# Nanobody variants against a DUF503 domain-containing protein

The target was a DUF503 domain-containing protein from the FCB group.

Target sequence: MVVLVGEIQLHLPESSSLKDKRQVIKSLKERIGSRFNVSVAEVDFNELWQRSTVGIAVVSSAMDHAEEVMSKVVDFVERDGRAQVLDVIVEDR

Starting nanobody (VHH), numbered sequentially along the chain: QLQLVESGGGLVQAGGSMRLSCAASRNIALAIMGWHRQAPGKQRELVAKIFFTSIDYADSVKGRFTISRDNTKNTVYLQMNSLKVEDTAVYYCAAFDLLYKEDYWGQGTQVTVSS

Co-folded model of the target and the binder:
């Protein structure tokens, strides 16, 4: 069993309030959760209206599979387009 | 394993343009992708790198070269405009995998700029 953790650092250039940001982040978390077998949460920048960090955890039997899932999640977030991906940090646990 | 295959190199006249492509064997979302070059008798140097919105260029190519990527095709591009004789080099596609923290390199493609 392997656990892969990712942190996706986001910029929301069109957000003008915490409410605007929370609507986008809630939507991203729901869409990620419905499409991928992962755990997802906002883990930093909760008080900033144009920044967020989204945490992703993937549990798998193989690291290559966990990496594939993580990379697809990141690609999905980028293609969604409401948030810009600034950085991604990945780590096995 | 990540395999990288460059294409698009060749001979071009100074002032001309050329587009290089680098096809990756798997998804590149967790990799910092880049182009390096090595001119005869010189050390390999970074030309450009891209990771999502983070893009960096060597000073010698700023304003003339553009790096981009298409994750749906697992491909990175280098658009080279206003080429100079000094741009003559073997151009290598490179990837730094964030999970395994390893570098992967293509075999290189020759770009020759004639005056």

All structures and binding changes described here came from computation, and none was measured.

## Design 1: F52Y

Binder F52, in CDR2, lay against target V74, E78, V85 and V88. Under F52Y, the predicted affinity moved upward from that of the starting nanobody.

The tyrosine touched the same residues. Elsewhere, binder N27 gained a hydrogen bond to target D75 and binder T53 met target L86, while binder A29 left target V74. The added hydroxyl had no evident partner, so the gain may have come from a small shift in seating. This design became the template, the best so far and the base for further mutations.

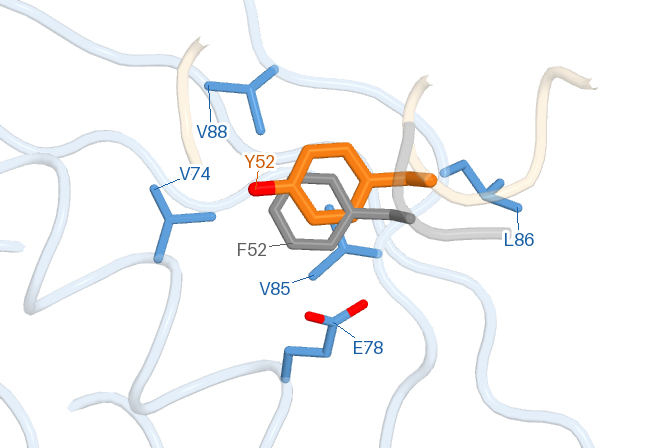
F52Y, with the old side chain in gray, the new one in orange, and target V74, E78, V85, L86 and V88 in blue. Only one of the repeated predictions is pictured each time, with dashes for its possible hydrogen bonds; some don't hold up in repeat predictions, and the text doesn't count them.

## Design 2: Y52Q

Glutamine replaced the binder's Y52 ring, which rested on target V74, E78, V85 and V88. Predicted affinity was greatly diminished versus the template.

No reliable bound arrangement emerged. A flexible, polar amide may have been a poor match for this largely nonpolar patch. Y52 was kept.

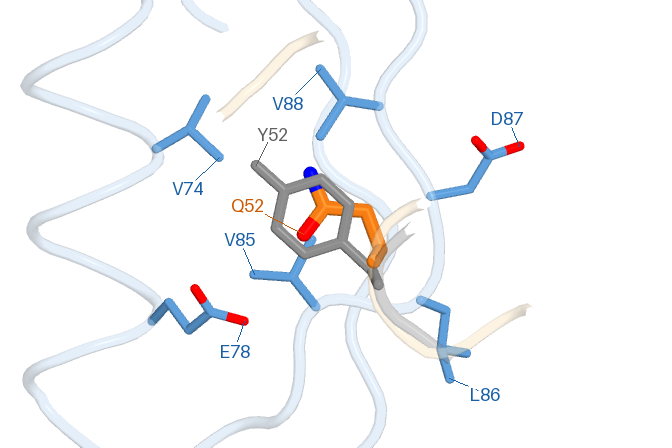
Y52Q laid onto the template's pose, near target V74, E78, V85 and V88.

## Design 3: T53A and Y100R

Binder T53 in CDR2 touched target L86, and binder Y100 in CDR3 touched target M63. Our model estimated that T53A and Y100R together boosted binding.

A53 sat against target Q84 and formed a backbone-to-backbone hydrogen bond with target V85, while R100 made a salt bridge to target E67. Binder Y52 gained a hydrogen bond to target D75 but left V88, and binder S54 and L98 reached target L86 and V88, respectively. The links from binder N27 to target D75 and binder R69 to target E78 were lost.

The smaller alanine may have let CDR2 approach the target strand, and arginine plausibly suited the acidic helix, but neither mutation was tested alone. Both entered the template.

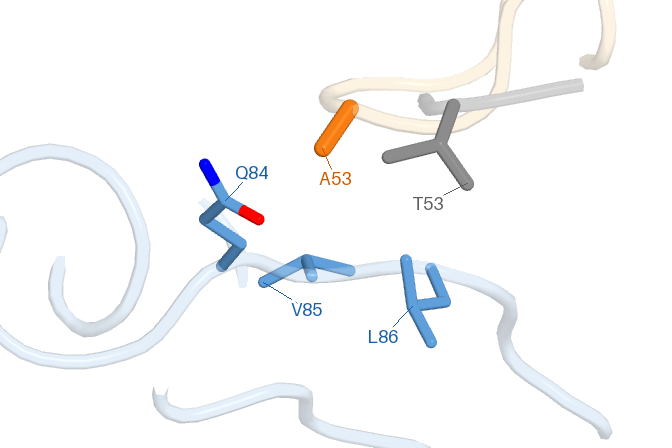
T53A beside target Q84, V85 and L86.

## Design 4: Y52V

Binder Y52 now contacted target V74, E78 and V85 and hydrogen-bonded to D75. When introduced into the template, Y52V impaired predicted binding.

Of those partners, valine kept only V85, and binder S54 and L98 also lost their contacts with the target strand. A side chain branched so close to the backbone may have fitted the loop poorly. The template was unchanged.

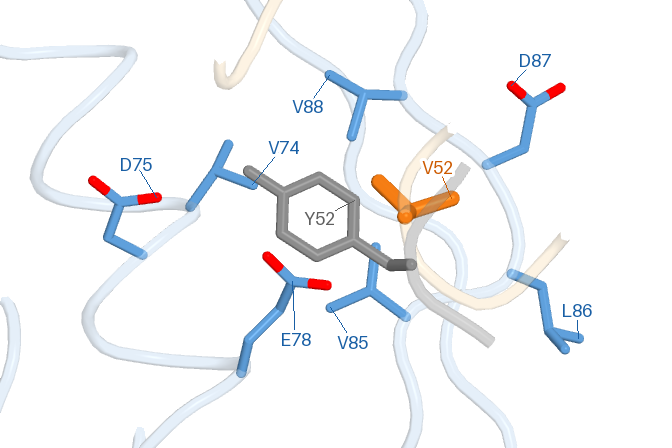
Y52V with target V74, D75, E78 and V85 through V88.

## Design 5: Y52G

Y52G removed the binder side chain that met target V74, D75, E78 and V85. With glycine present, the binder's hold on the target was expected to stay about the same.

G52 only grazed target E78 and V85. However, binder F51 reached target L86, binder S54 traded its packing on L86 for a hydrogen bond to that residue's backbone, and binder R69 regained its salt bridge with target E78. Glycine's flexibility may have allowed a rearrangement that made up for the missing ring. The template retained Y52.

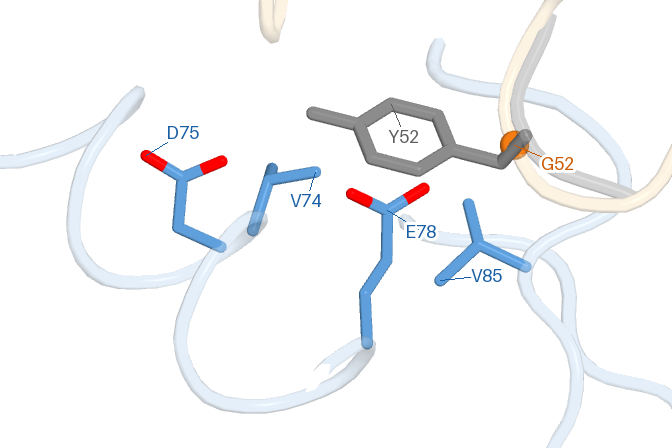
Y52G facing target V74, D75, E78 and V85.

## Design 6: R26N and L99N

Binder R26 in CDR1 formed a salt bridge with target E67, and binder L99 in CDR3 nestled among target L4, E67, V90 and E91. In the variant with asparagine at both positions, predicted recognition of the target was far poorer than in the template.

The binder could not be placed with confidence. Losing a charge pair, losing nonpolar packing, or both could have been responsible. Neither mutation was carried forward.

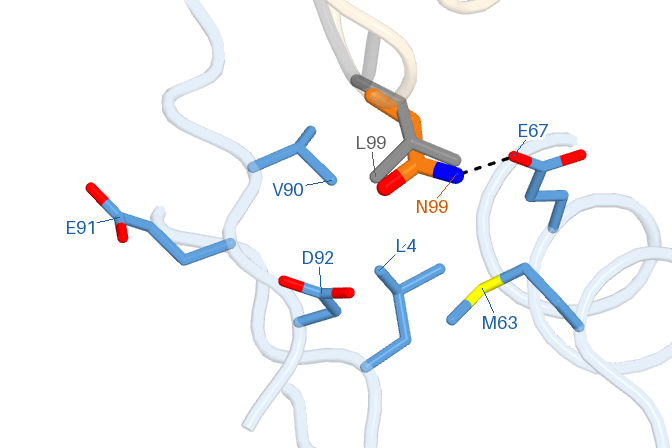
L99N among target L4, M63, E67, V90, E91 and D92.

## Design 7: L30N and Y52K

Binder L30 in CDR1 leaned on target helix residues M70 and S71, while binder Y52 met target V74, D75, E78 and V85. Under L30N and Y52K, the computed affinity moved sharply downward.

There was no dependable complex to inspect. Both mutations put strongly polar groups against partly nonpolar surface, a cost that the acidic residues near the lysine apparently did not offset. Their separate effects remained unknown, and both were dropped.

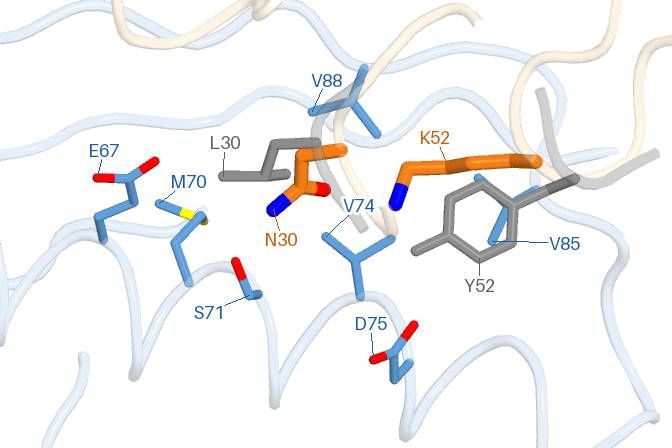
L30N and Y52K laid onto the template's pose, with target M70, S71, V74, D75 and V85.

## Design 8: Y52H

Histidine put a smaller ring in place of binder Y52, next to target V74, D75, E78 and V85. Predicted affinity remained about level with the template's.

H52 preserved the packing on target V74, E78 and V85 and hydrogen-bonded to E78 instead of D75. Binder N27, A29 and R69 recovered contacts with target D75, V74 and E78, respectively. Binder S54 left target L86, and binder K101 lost a hydrogen bond to the backbone of target V90. Another flat ring seemed able to stand in for tyrosine, but the template stayed as it was.

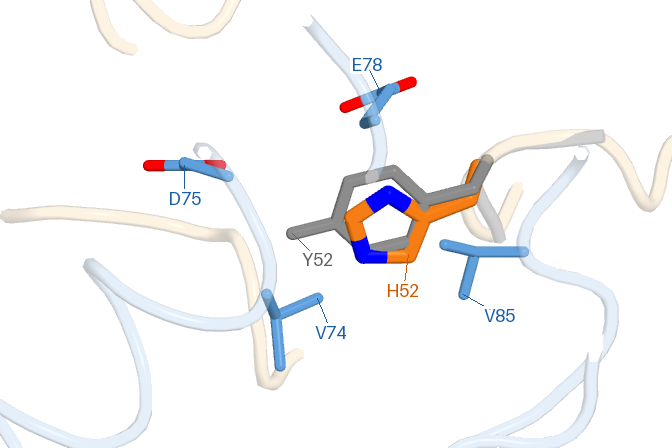
Y52H alongside target V74, D75, E78 and V85.

## Design 9: Y52I

Isoleucine replaced binder Y52 at its contact with target V74, D75, E78 and V85. Our model estimated that Y52I greatly diminished binding.

The prediction did not settle on a trustworthy binding mode. Together with Y52V, this suggested that hydrophobicity alone was insufficient and that branching at the beta carbon suited this site poorly. The mutation was set aside.

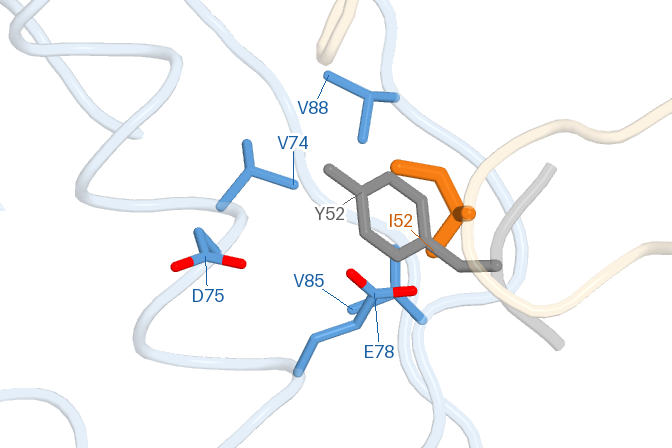
Y52I near target V74, D75, E78, V85 and V88.

## Design 10: F51Q

Binder F51 in CDR2 lay over target strand residues D87 and V88. When introduced into the template, F51Q improved predicted binding.

Q51 hydrogen-bonded to target D87. Binder Y52 exchanged target V74 and D75 for D87 and V88, binder N27 came against target S71, and binder S54 left target L86. An amide was probably a better neighbor for the aspartate than a phenyl ring, and it may also have made room for Y52 on the strand. F51Q joined the template.

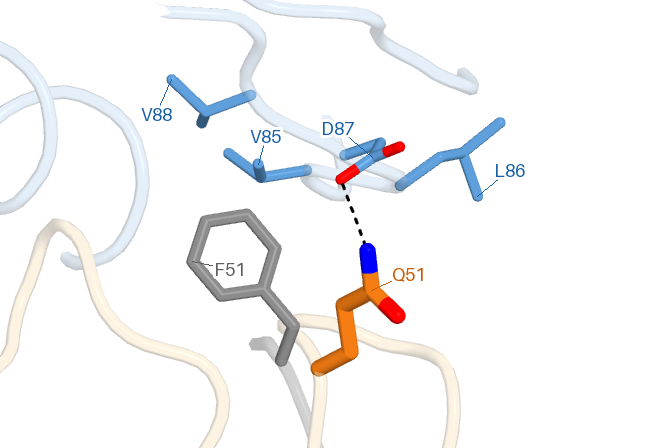
F51Q beside target V85, L86, D87 and V88.

## Design 11: L99Y

Binder L99 occupied the patch formed by target L4, E67, V90 and E91. With L99Y present, the binder's hold on the target was expected to loosen greatly.

Y99 kept target L4 and V90, exchanged E67 and E91 for M63 and D92, and hydrogen-bonded to D92. These contacts did not readily explain so large a loss, though the rigid ring may have fitted less well than leucine. L99 stayed.

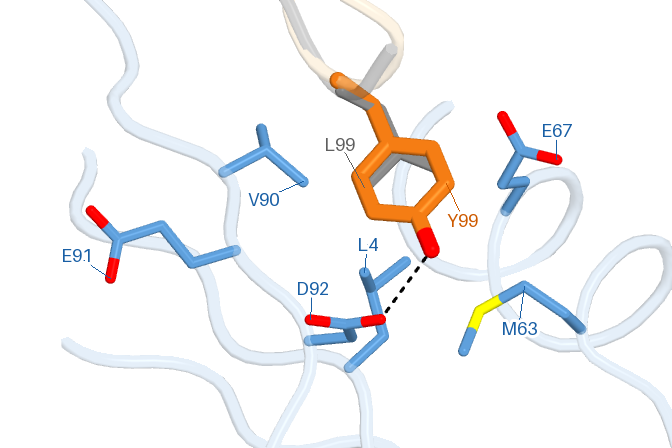
L99Y with target L4, M63, E67, V90, E91 and D92.

## Design 12: A29L and L99Y

Binder A29 in CDR1 touched target S71, and binder L99 touched target L4, E67, V90 and E91. In the variant carrying A29L and L99Y, modelled recognition was far poorer than in the template.

No convincing placement was found. Because L99Y alone had already brought a large predicted loss, the effect of the bulkier residue at 29 could not be judged. Neither mutation was kept.

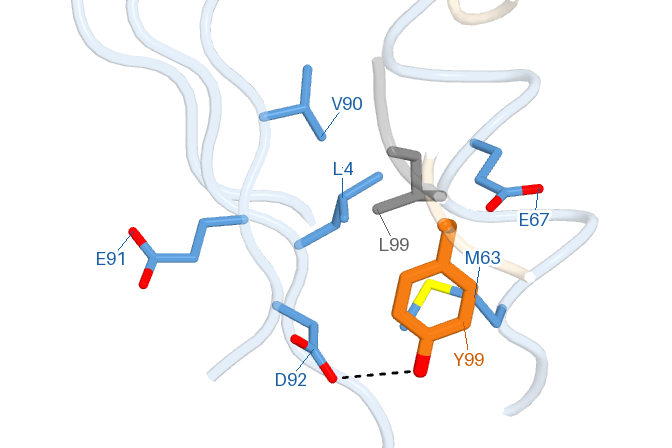
L99Y in the double mutant, near target L4, M63, E67 and V90.

## Design 13: D97Y

Binder D97 in CDR3 sat close to target E67, which carried the same negative charge. Under D97Y, the predicted affinity moved steeply downward.

The bound geometry became uncertain, leaving no contacts to explain the result. The aspartate may have supported the shape of CDR3, or tyrosine may have been too large, outweighing any relief from repulsion. D97 remained.

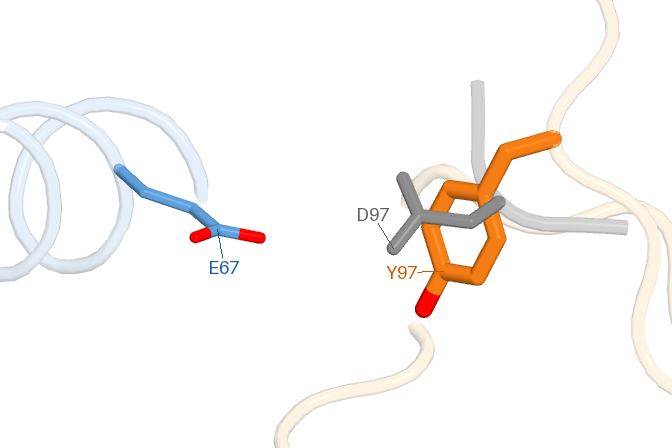
D97Y laid onto the template's pose, next to target E67.

## Design 14: S54Q and F96N

Neither binder S54 in CDR2 nor binder F96 in CDR3 touched the target consistently. With S54Q and F96N, predicted affinity was roughly retained from the template.

Q54 hydrogen-bonded to the backbone of target L86, while N96 still had no lasting partner. The new bond may have done little more than replace one to water, although opposing effects of the two mutations could not be excluded. The pair was not adopted.

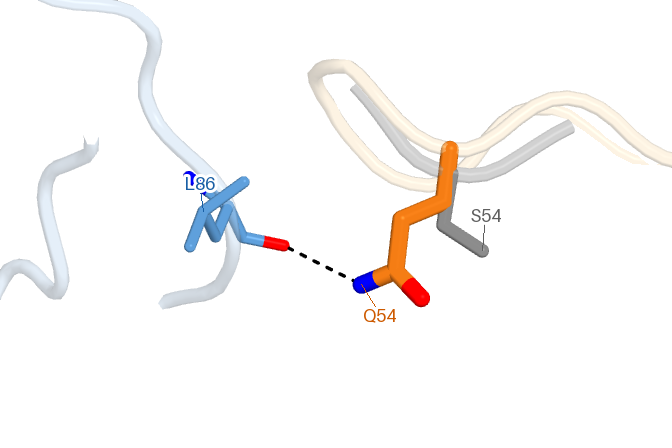
S54Q next to target L86.

## Design 15: Y52N

In the current template, binder Y52 rested on target E78, V85, D87 and V88. Our model estimated that Y52N strongly diminished binding.

N52 touched target V85 and hydrogen-bonded to E78 but did not reach D87 or V88. A new salt bridge from binder R100 to target D64 did not compensate. Since glycine had been tolerated in an earlier template, the cost may have involved burying a polar amide as well as losing packing. Y52 was retained.

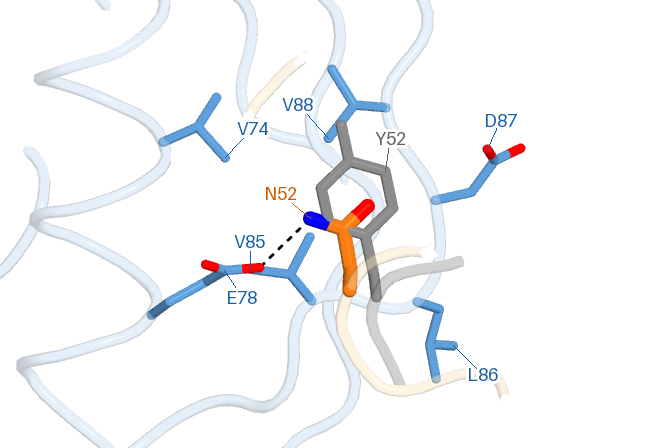
Y52N facing target V74, E78 and V85 through V88.

## Design 16: A29F

The methyl group of binder A29 sat against target S71. When introduced into the template, A29F impaired modelled binding.

F29 reached both target S71 and D75, but binder L30 lost its contact with S71 and binder framework residue N71 lost its hydrogen bond to D75. Binder N27 switched from packing on target S71 to hydrogen-bonding with it. The ring probably crowded its neighbors off the helix, and A29 was kept.

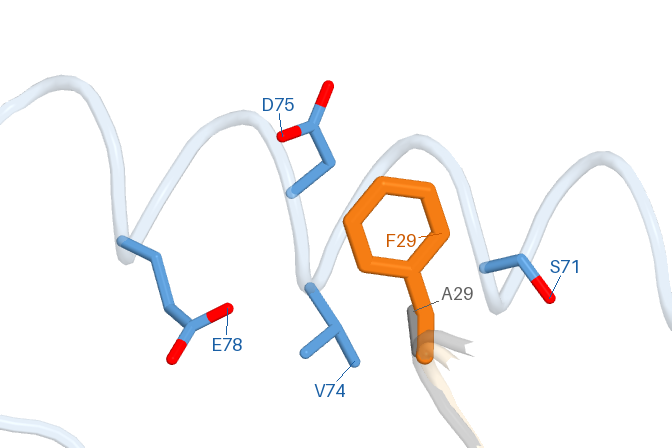
A29F beside target S71, V74, D75 and E78.

## Design 17: Y52I

Y52I was now tested alongside binder Q51, with the outgoing tyrosine lying on target E78, V85, D87 and V88. With isoleucine present, the binder's hold was expected to loosen greatly.

I52 still touched target V85, D87 and V88, but it lost E78, and the backbone hydrogen bond between binder A53 and target V85 disappeared. This fitted the idea that beta branching disturbed the loop's approach to the strand. The template stood.

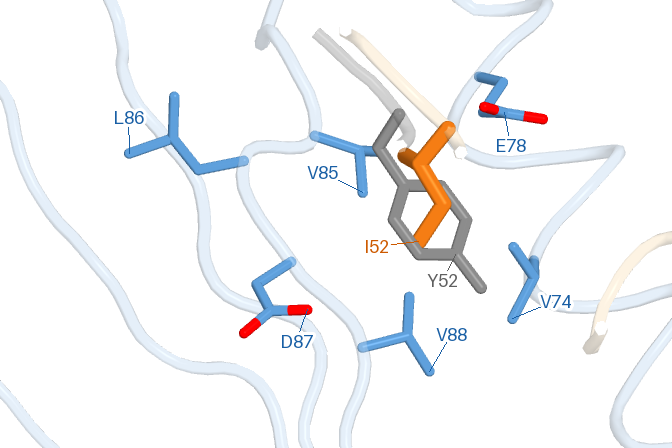
Y52I with target V74, E78 and V85 through V88.

## The overall best design and what the target favored

Design 10 ranked best, carrying F51Q, F52Y, T53A and Y100R. Its predicted binding was far better than that of the starting nanobody, and its interface was modelled with moderate confidence.

Final sequence: QLQLVESGGGLVQAGGSMRLSCAASRNIALAIMGWHRQAPGKQRELVAKIQYASIDYADSVKGRFTISRDNTKNTVYLQMNSLKVEDTAVYYCAAFDLLRKEDYWGQGTQVTVSS

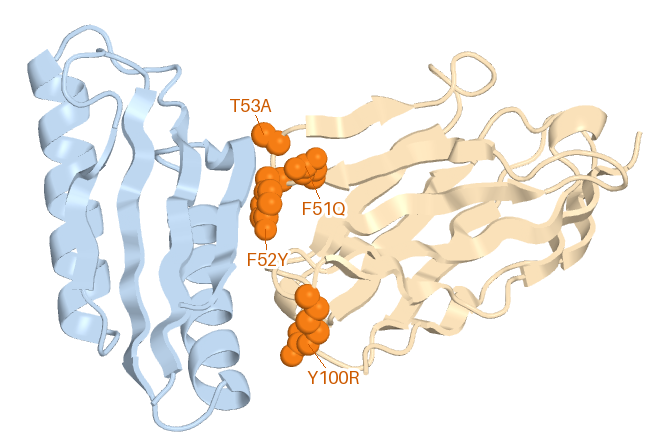
The whole final complex, with the target in pale blue, the binder in pale orange and side chains that differ from the start as orange spheres.

Along the target strand from Q84 to V88, the predictions favored a binder CDR2 with a hydrogen-bonding glutamine at 51 and a flat ring at 52, where tyrosine was preferred to phenylalanine. Histidine and even glycine matched tyrosine in an earlier template, so fit appeared to matter more than size. A small alanine at 53, its backbone paired with target V85, was favored jointly with arginine at 100, which bridged to target E67.

Against the target's helical face, the best model used polar binder residues to meet acidic ones: R26 with target E67, N71 with target D75 and R69 with target E78. Nonpolar packing came from a small A29 and from L30 in the binder's CDR1, and from binder L99 beside target L4 and V90. The roles of R26 and L30 were less certain, since each was changed only alongside another mutation.

In the binder, the predictions disfavored beta-branched or amide side chains at 52, phenylalanine at 29, and tyrosine at 97 or 99. They favored keeping the loops well seated, since an extra hydrogen bond or the removal of a like-charge pair did not by itself ensure better predicted binding.